Mutating a minibinder against a KaiC-like protein

The target was a KaiC-like domain-containing protein from Methanomicrobia.

Target sequence: MEDGYIATGIKEFDRITGGIPRGEVILLEEEFGIVKSIFAQQIASELAKNGGKTLYITQKPREKVEAQMHIYGMELKERIEIETPNKLTEIEDDYDLIVIENFSILFSDLGTKEIIDLVADLGKKKSTVLLLSDLGILDEKQESVVRTVVDGVIRFRFEDKSVDRIRRSIVIPKFSHIVDEIIPFKVDGSGISIDTRRRV

Starting binder: MTAEERRKRRVRKIVRMIEDFLDEFPDLDPDVRKDFEEAKDAGERGELDDEQMSEVLDDMSFYKFELLERREQ

A model of the two together, with the target as the first chain:
Amino acid sequence: MEDGYIATGIKEFDRITGGIPRGEVILLEEEFGIVKSIFAQQIASELAKNGGKTLYITQKPREKVEAQMHIYGMELKERIEIETPNKLTEIEDDYDLIVIENFSILFSDLGTKEIIDLVADLGKKKSTVLLLSDLGILDEKQESVVRTVVDGVIRFRFEDKSVDRIRRSIVIPKFSHIVDEIIPFKVDGSGISIDTRRRV
Amino acid sequence: MTAEERRKRRVRKIVRMIEDFLDEFPDLDPDVRKDFEEAKDAGERGELDDEQMSEVLDDMSFYKFELLERREQ
């Protein structure tokens, strides 16, 4: 895998994008759904295989995270530390990956200045940071500011279409380099994989 | 806007999301539907905290995925 990037473990995604840039703050957006969590969990799992450490901040009980990972073919390794949002005030800079699940709920009380400061502080860490957001929870102004100040945006989309059209896709409107490809995907008991039936 | 005003707007958004979800998926199990109706009512009464809102979103996300998968089969 390339220096300066974290492999997602989704081979076709990694080949298209090069992986997740190390040390950057990346926003994962979805109109409420499970895909952004599975994606973050797959990255954490791939890191754990290679000795990387993840801080996974979530309002879910550890057991629920473990059960979800198990459904999609992942094991919750000890290198993936599940913590509550209380941990946000004392994050040490010794993780390869920090995941903030429910970012949109946790920080919806912040004004735009506070959001800028928060993302700037996260960006000072050596860790790669994934912010998981349910579209629509933050106000339009809050969402716009977050997208402006993060280093990258990955959006998981579902479009109600016929069987012959792309229904699930990843779009990457902002990244360390231009990724203008619409990436079809599927989810099953092995997690997220790129849908090879149709690619754009 | 104050923090309290933003919190109230967030709860209203969650309630609307529940309504839209229930309207979009009439084939949801009646017992599960009842649970979401109860969550909606609690939100309308101002009785959902952040942890409960996250749990509702997580549950809706799970069922949304299952129902969409069934439609594709």

Every structure and outcome here was computed, and none has been confirmed by experiment.

The first variant combined F21L, S54I and L57H. The binder's Phe21 had rested on target Phe32, Ser54 had hydrogen-bonded to target Gln59, and Leu57 had nestled among target Phe32, Ile105 and Ile137. The variant was predicted to bind less avidly than its parent, the starting design. Ile54 reached target Ile105 and His57 bonded to target Asp134, but neither Leu21 nor His57 held Phe32. The lost hydrophobic contact probably outweighed the gains.

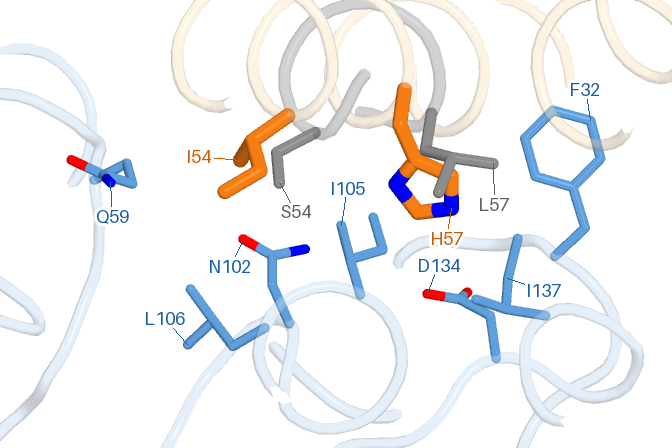
L57H and S54I near target Phe32, Gln59, Ile105 and Asp134, with old side chains gray, new ones orange and target residues blue. These views use one predicted model apiece and draw its polar contacts as dashes; the text counts only contacts that most of the models share.

Next came A3I and S54V. In the binder's first helix, Ala3 had grazed target Asp109, while Ser54, in the third, had bonded to target Gln59. The predicted binding call was a gain. Ile3 leaned against Asp109, and Val54 fitted against target Gln59, Asn102 and Ile105. The added nonpolar surface may have been worth more than serine's hydrogen bond. This variant became the parent.

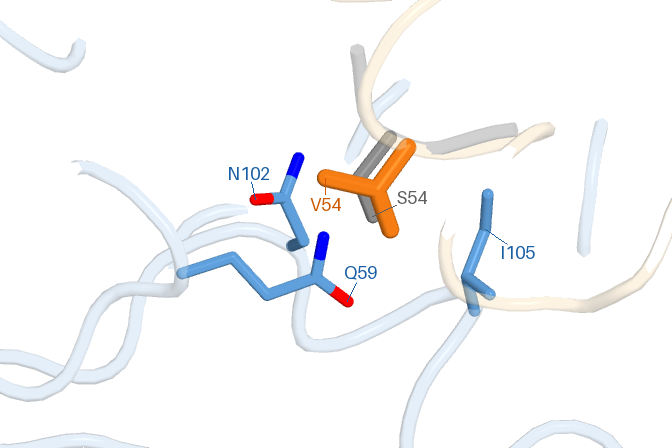
S54V with target Gln59, Asn102 and Ile105.

L57Q and K64F changed the binder's hydrophobic Leu57 and its Lys64, which had lain against target Phe32 and bonded to the backbone of Glu31 and Phe32. Think of the pair as a large predicted downgrade. The complex could not be modelled reliably, leaving no contacts to explain it.

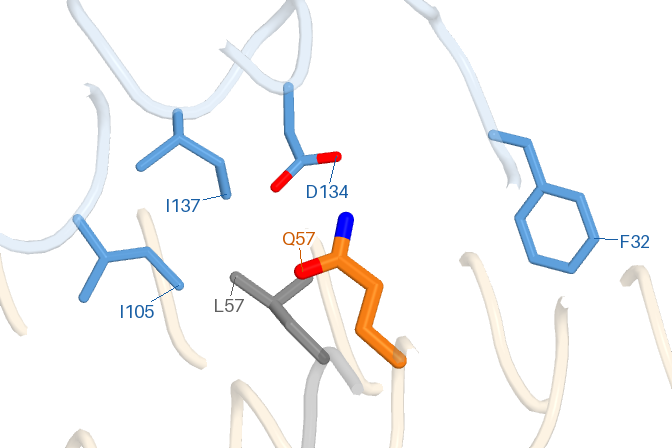
L57Q with target Phe32, Ile105, Asp134 and Ile137.

K13H and L57K altered two binder residues touching target Ile137, with Lys13 also bonding to its backbone. The substitutions sharply reduced predicted affinity. His13 stayed close but lost the bond. Lys57 left the hydrophobic patch for a salt bridge with target Asp134, near the like charge of target Lys36. That was probably a poor exchange for buried leucine.

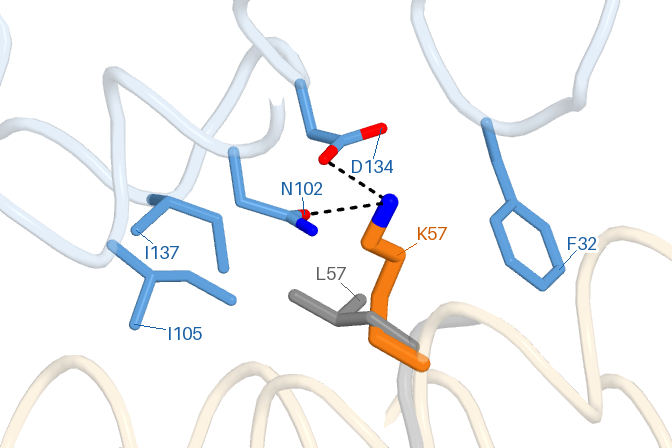
L57K with target Phe32, Asn102, Ile105, Asp134 and Ile137.

M17R and F21L replaced the binder's Met17, which had covered target Gly136 and Ile137, and Phe21, a partner of target Phe32. With these mutations, the modelled interaction was badly undermined. Arg17 bonded to the backbone of target Leu135, Leu21 found no lasting partner, and binder Ile14 came off Ile137. The first helix seemed to have lost much of its hydrophobic grip.

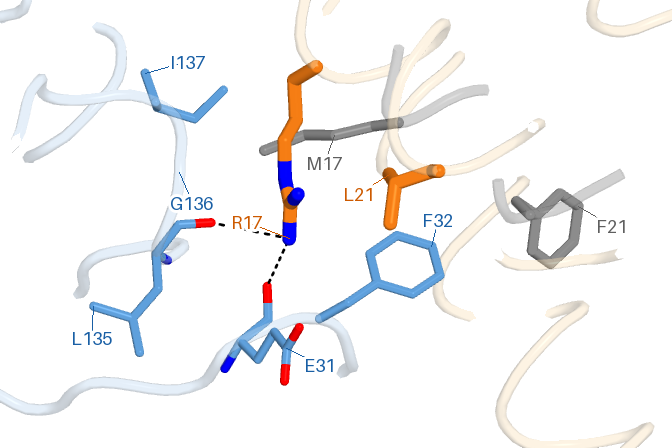
M17R and F21L with target Phe32, Leu135, Gly136 and Ile137.

I3A took the binder's Ile3, which had leaned on target Asp109, back to alanine. Alongside it, S61N changed a serine that had touched target Phe32 and bonded to the backbone of Gly33. This binder was expected to bind less avidly than the parent. Ala3 hardly reached Asp109. Asn61 kept the backbone bond and added one to target Asp134, but left Phe32, as did binder Phe21. Looser packing may explain the loss.

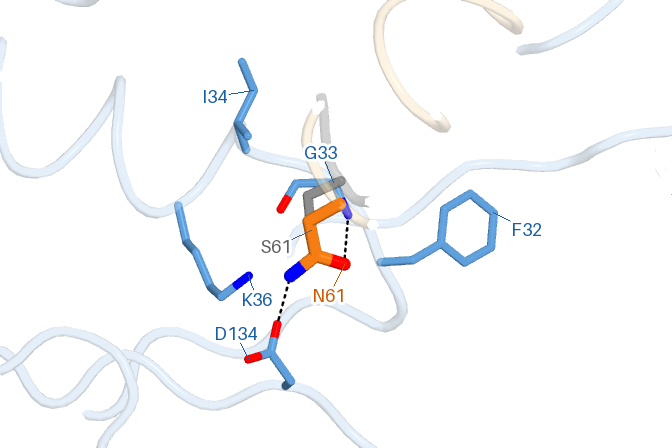
S61N with target Phe32, Gly33 and Asp134.

D50L, K64R and E72A spanned the binder's third helix. Asp50 had touched target Ile105, Lys64 had bonded to the target backbone at Glu31 and Phe32, and Glu72 had formed salt bridges with target Arg167 and Arg168. The computed call was a heavy loss. Leu50 kept Ile105, but Arg64 touched Phe32 without the backbone bonds, and Ala72 could not pair with arginine. Either missing polar anchor could have mattered.

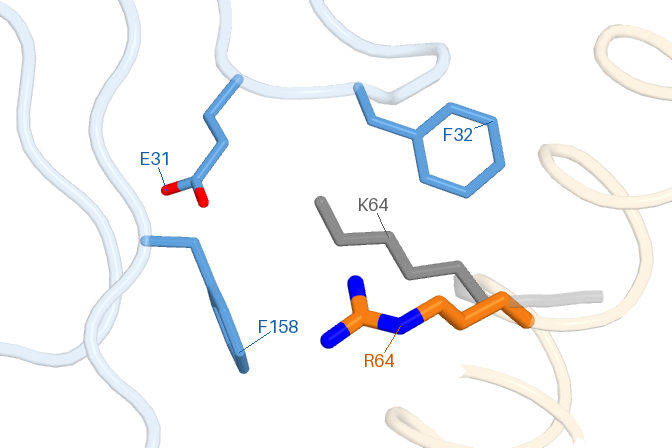
K64R with target Glu31, Phe32 and Phe158.

M60K, K64L and E69D followed. The binder's Met60 and Lys64 had both lain against target Phe32, and Glu69 had paired with target Arg168. The trio amounted to a major downgrade in predicted binding. No dependable arrangement emerged, so the cause stayed unclear.

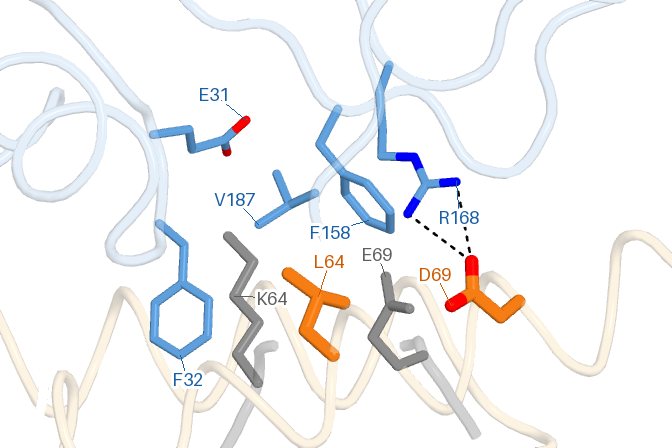
K64L and E69D with target Glu31, Phe32, Phe158 and Arg168.

M53S, E55N and F62E changed lightly engaged binder residues. Met53 had brushed target Ile105, Phe62 had brushed target Ile34, and Glu55 had no regular partner. The substitutions enhanced predicted affinity. Ser53 settled against Ile105, Asn55 hydrogen-bonded to target Gln59, and Glu62 formed a salt bridge with the target's Lys64. Elsewhere, binder Arg7 took over from Arg10 in pairing with target Asp109. The gain plausibly came from adding polar partners while preserving the hydrophobic center. This variant became the parent.

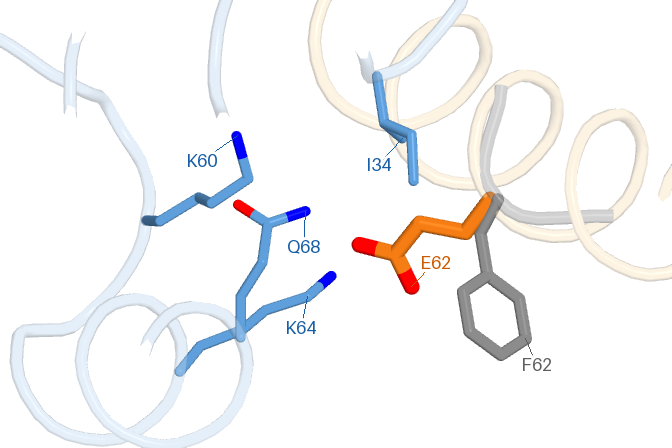
F62E with target Ile34, Lys60, Lys64 and Gln68.

D58N, D59N and K64F each removed a charge. The binder's Asp58 and Asp59 had paired with target Lys60 and Lys64, respectively, and its own Lys64 had bonded to the backbone of target Phe32. The modelled interaction was severely weakened. Asn58 kept a hydrogen bond to target Asn102, and Phe64 touched target Phe32 and Phe158, but the salt bridges and backbone bond disappeared. Neutral amides were probably poor stand-ins opposite the target's lysines.

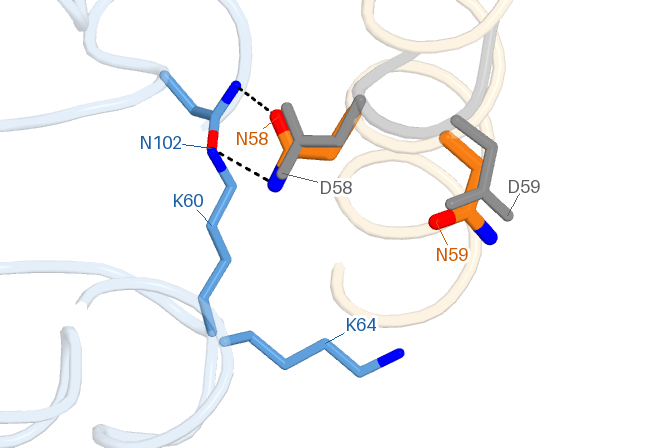
D58N and D59N with target Lys60, Lys64 and Asn102.

M17R and K64F were then tried together. The binder's Met17 had spanned target Phe32, Gly136 and Ile137, while Lys64 had held the Phe32 backbone. The variant was predicted to bind less avidly than the parent. Both new residues touched Phe32, and Arg17 bonded to the backbone of target Glu31 and Leu135. However, binder positions 14, 17 and 57 all let go of Ile137, a likely cost.

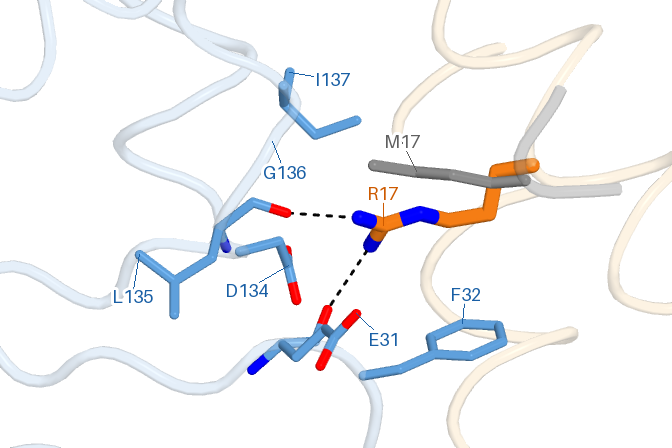
M17R with target Glu31, Phe32, Leu135, Gly136 and Ile137.

K13V, V54Y and S61L came next. The binder's Lys13 had bonded to the backbone of target Ile137 and Leu138, Ser61 to that of target Gly33, and Val54 had sat against target Gln59, Asn102 and Ile105. The predicted call was a steep loss. Tyr54 kept the same neighbors, but the binder shifted and lost salt bridges to target Asp109 and Asp139. Valine and leucine side chains cannot make hydrogen bonds, which may have let it slide.

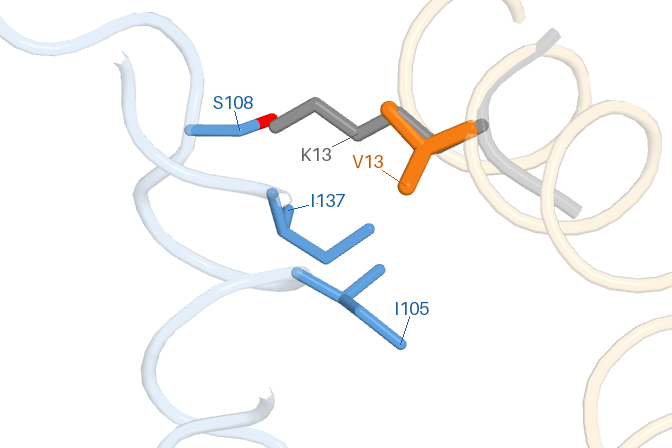
K13V with target Ile105, Ser108 and Ile137, the old binder laid onto the new pose.

K64F and L68E changed the binder's Lys64, at target Phe32, and Leu68, which had rested on target Phe158. Think of these as a large downgrade to computed binding. Both new residues touched Phe158, but the backbone bond vanished and binder Phe21 and Leu57 left Phe32. A carboxylate probably suited the aromatic surface less well than leucine.

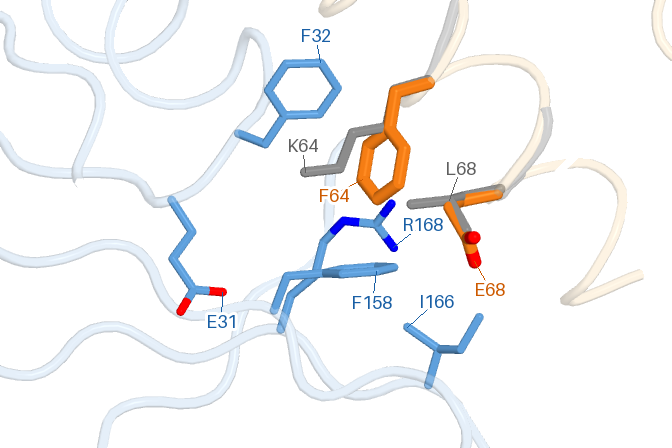
L68E and K64F with target Glu31, Phe32 and Phe158.

V54A, L57W and E72A altered the binder's Val54 and Leu57, both touching target Ile105, and Glu72, paired with target Arg167. The substitutions reduced predicted affinity. Trp57 kept leucine's partners and bonded to target Asp134, but Ala54 lost Ile105 and Ala72 lost the salt bridge. Binder Arg10 and Ile14 also left target Ile137, perhaps because of the bulkier ring.

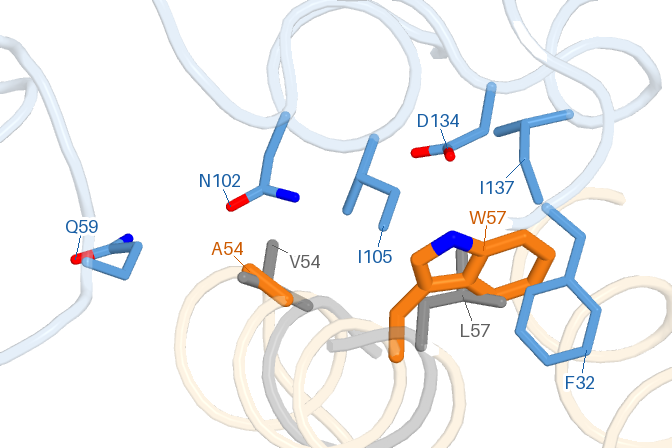
L57W and V54A with target Phe32, Gln59, Ile105, Asp134 and Ile137.

L57Q and K64F returned on the newer parent, where binder Leu57 still met target Phe32, Ile105 and Ile137, and binder Lys64 still held the Phe32 backbone. The predicted interaction was greatly undermined. Once again, the binder's placement was too uncertain to interpret.

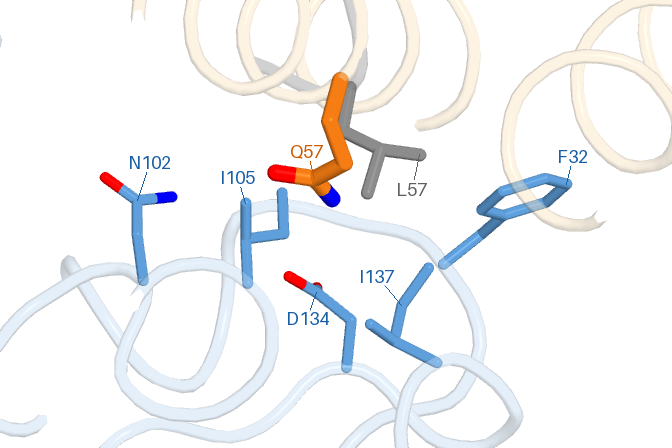
L57Q with target Phe32, Ile105 and Ile137.

S61P and E62D changed neighbors in the binder's third helix. Ser61 had bonded to the backbone of target Gly33, and Glu62 had paired with the target's Lys64. This binder was expected to bind far less avidly than the parent. Both bonds went and the binder moved. Proline may have distorted the helix, and the shorter aspartate apparently could not reach the lysine.

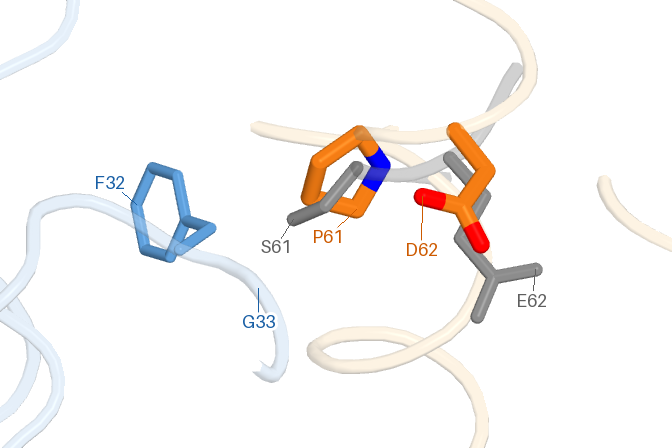
S61P and E62D with target Phe32 and Gly33, the old binder laid onto the new pose.

R7E, E51D and R71M were combined next. The binder's Arg7 had paired with target Asp109, Glu51 had lain against target Gln59, and Arg71 had skimmed target Asp160. The computed call was a large loss. Asp51 bonded to Gln59, but Glu7 and Met71 had no stable partners, and binder Asp58 lost its bonds to target Lys60 and Asn102. Reversing the charge near Asp109 may have contributed.

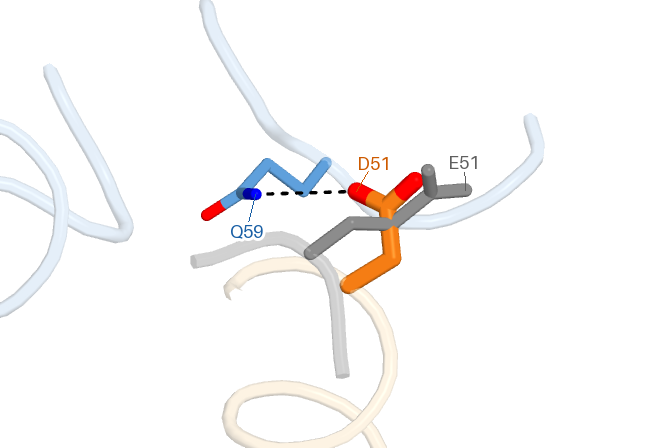
E51D with target Gln59.

D58L and L68V replaced the binder's Asp58, bonded to target Lys60 and Asn102, and Leu68, the partner of target Phe158. They proved a major downgrade to predicted binding. No trustworthy complex resulted, although leucine could not have supplied aspartate's polar bonds.

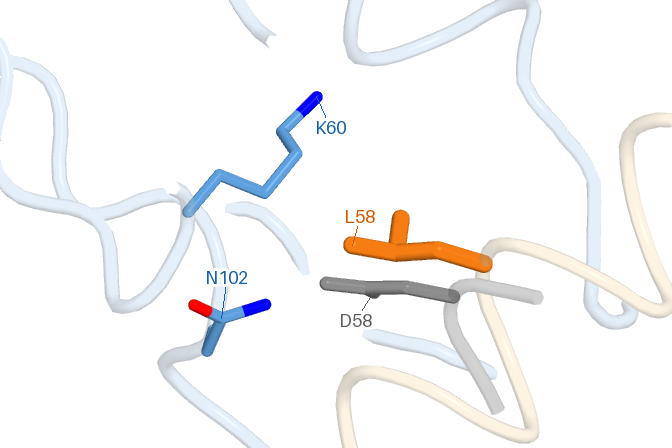
D58L with target Lys60 and Asn102.

The best design carried A3I, M53S, S54V, E55N and F62E. It was predicted to bind far better than the start, with a confidently modelled interface.

Final binder: MTIEERRKRRVRKIVRMIEDFLDEFPDLDPDVRKDFEEAKDAGERGELDDEQSVNVLDDMSEYKFELLERREQ

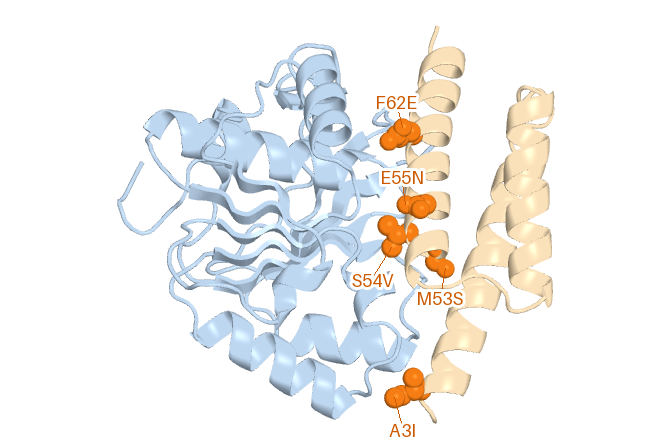
The final complex, with the target pale blue, the binder pale orange and side chains that differ from the start as orange spheres.

No mutation was tested alone, so these preferences are inferences. The predictions favor a hydrophobic center over target Phe32, Ile105 and Ile137, supplied by binder Ile14, Met17, Phe21, Val54, Leu57 and Met60. Leucine suited position 57, where every variant with a polar or bulkier replacement fared worse. Further along, binder Phe65 covered target Ile34 and Val187, and Leu68 covered target Phe158.

Around that center, the predictions favor side chains that hydrogen-bond to the target's backbone: binder Lys13, Ser61 and Lys64. They also favor matched charges, with binder Arg7 and Arg9 facing target Asp109 and Asp139, binder Asp58, Asp59 and Glu62 facing target Lys60 and Lys64, and binder Glu69 and Glu72 facing target Arg168 and Arg167. Gains came with changes at the margins, including Ile3 beside target Asp109 and Asn55 beside target Gln59. The predictions argue against giving up hydrophobic contact for a bond to target Asp134, removing the backbone anchors, neutralizing or shortening the paired acids, and putting proline in the third helix.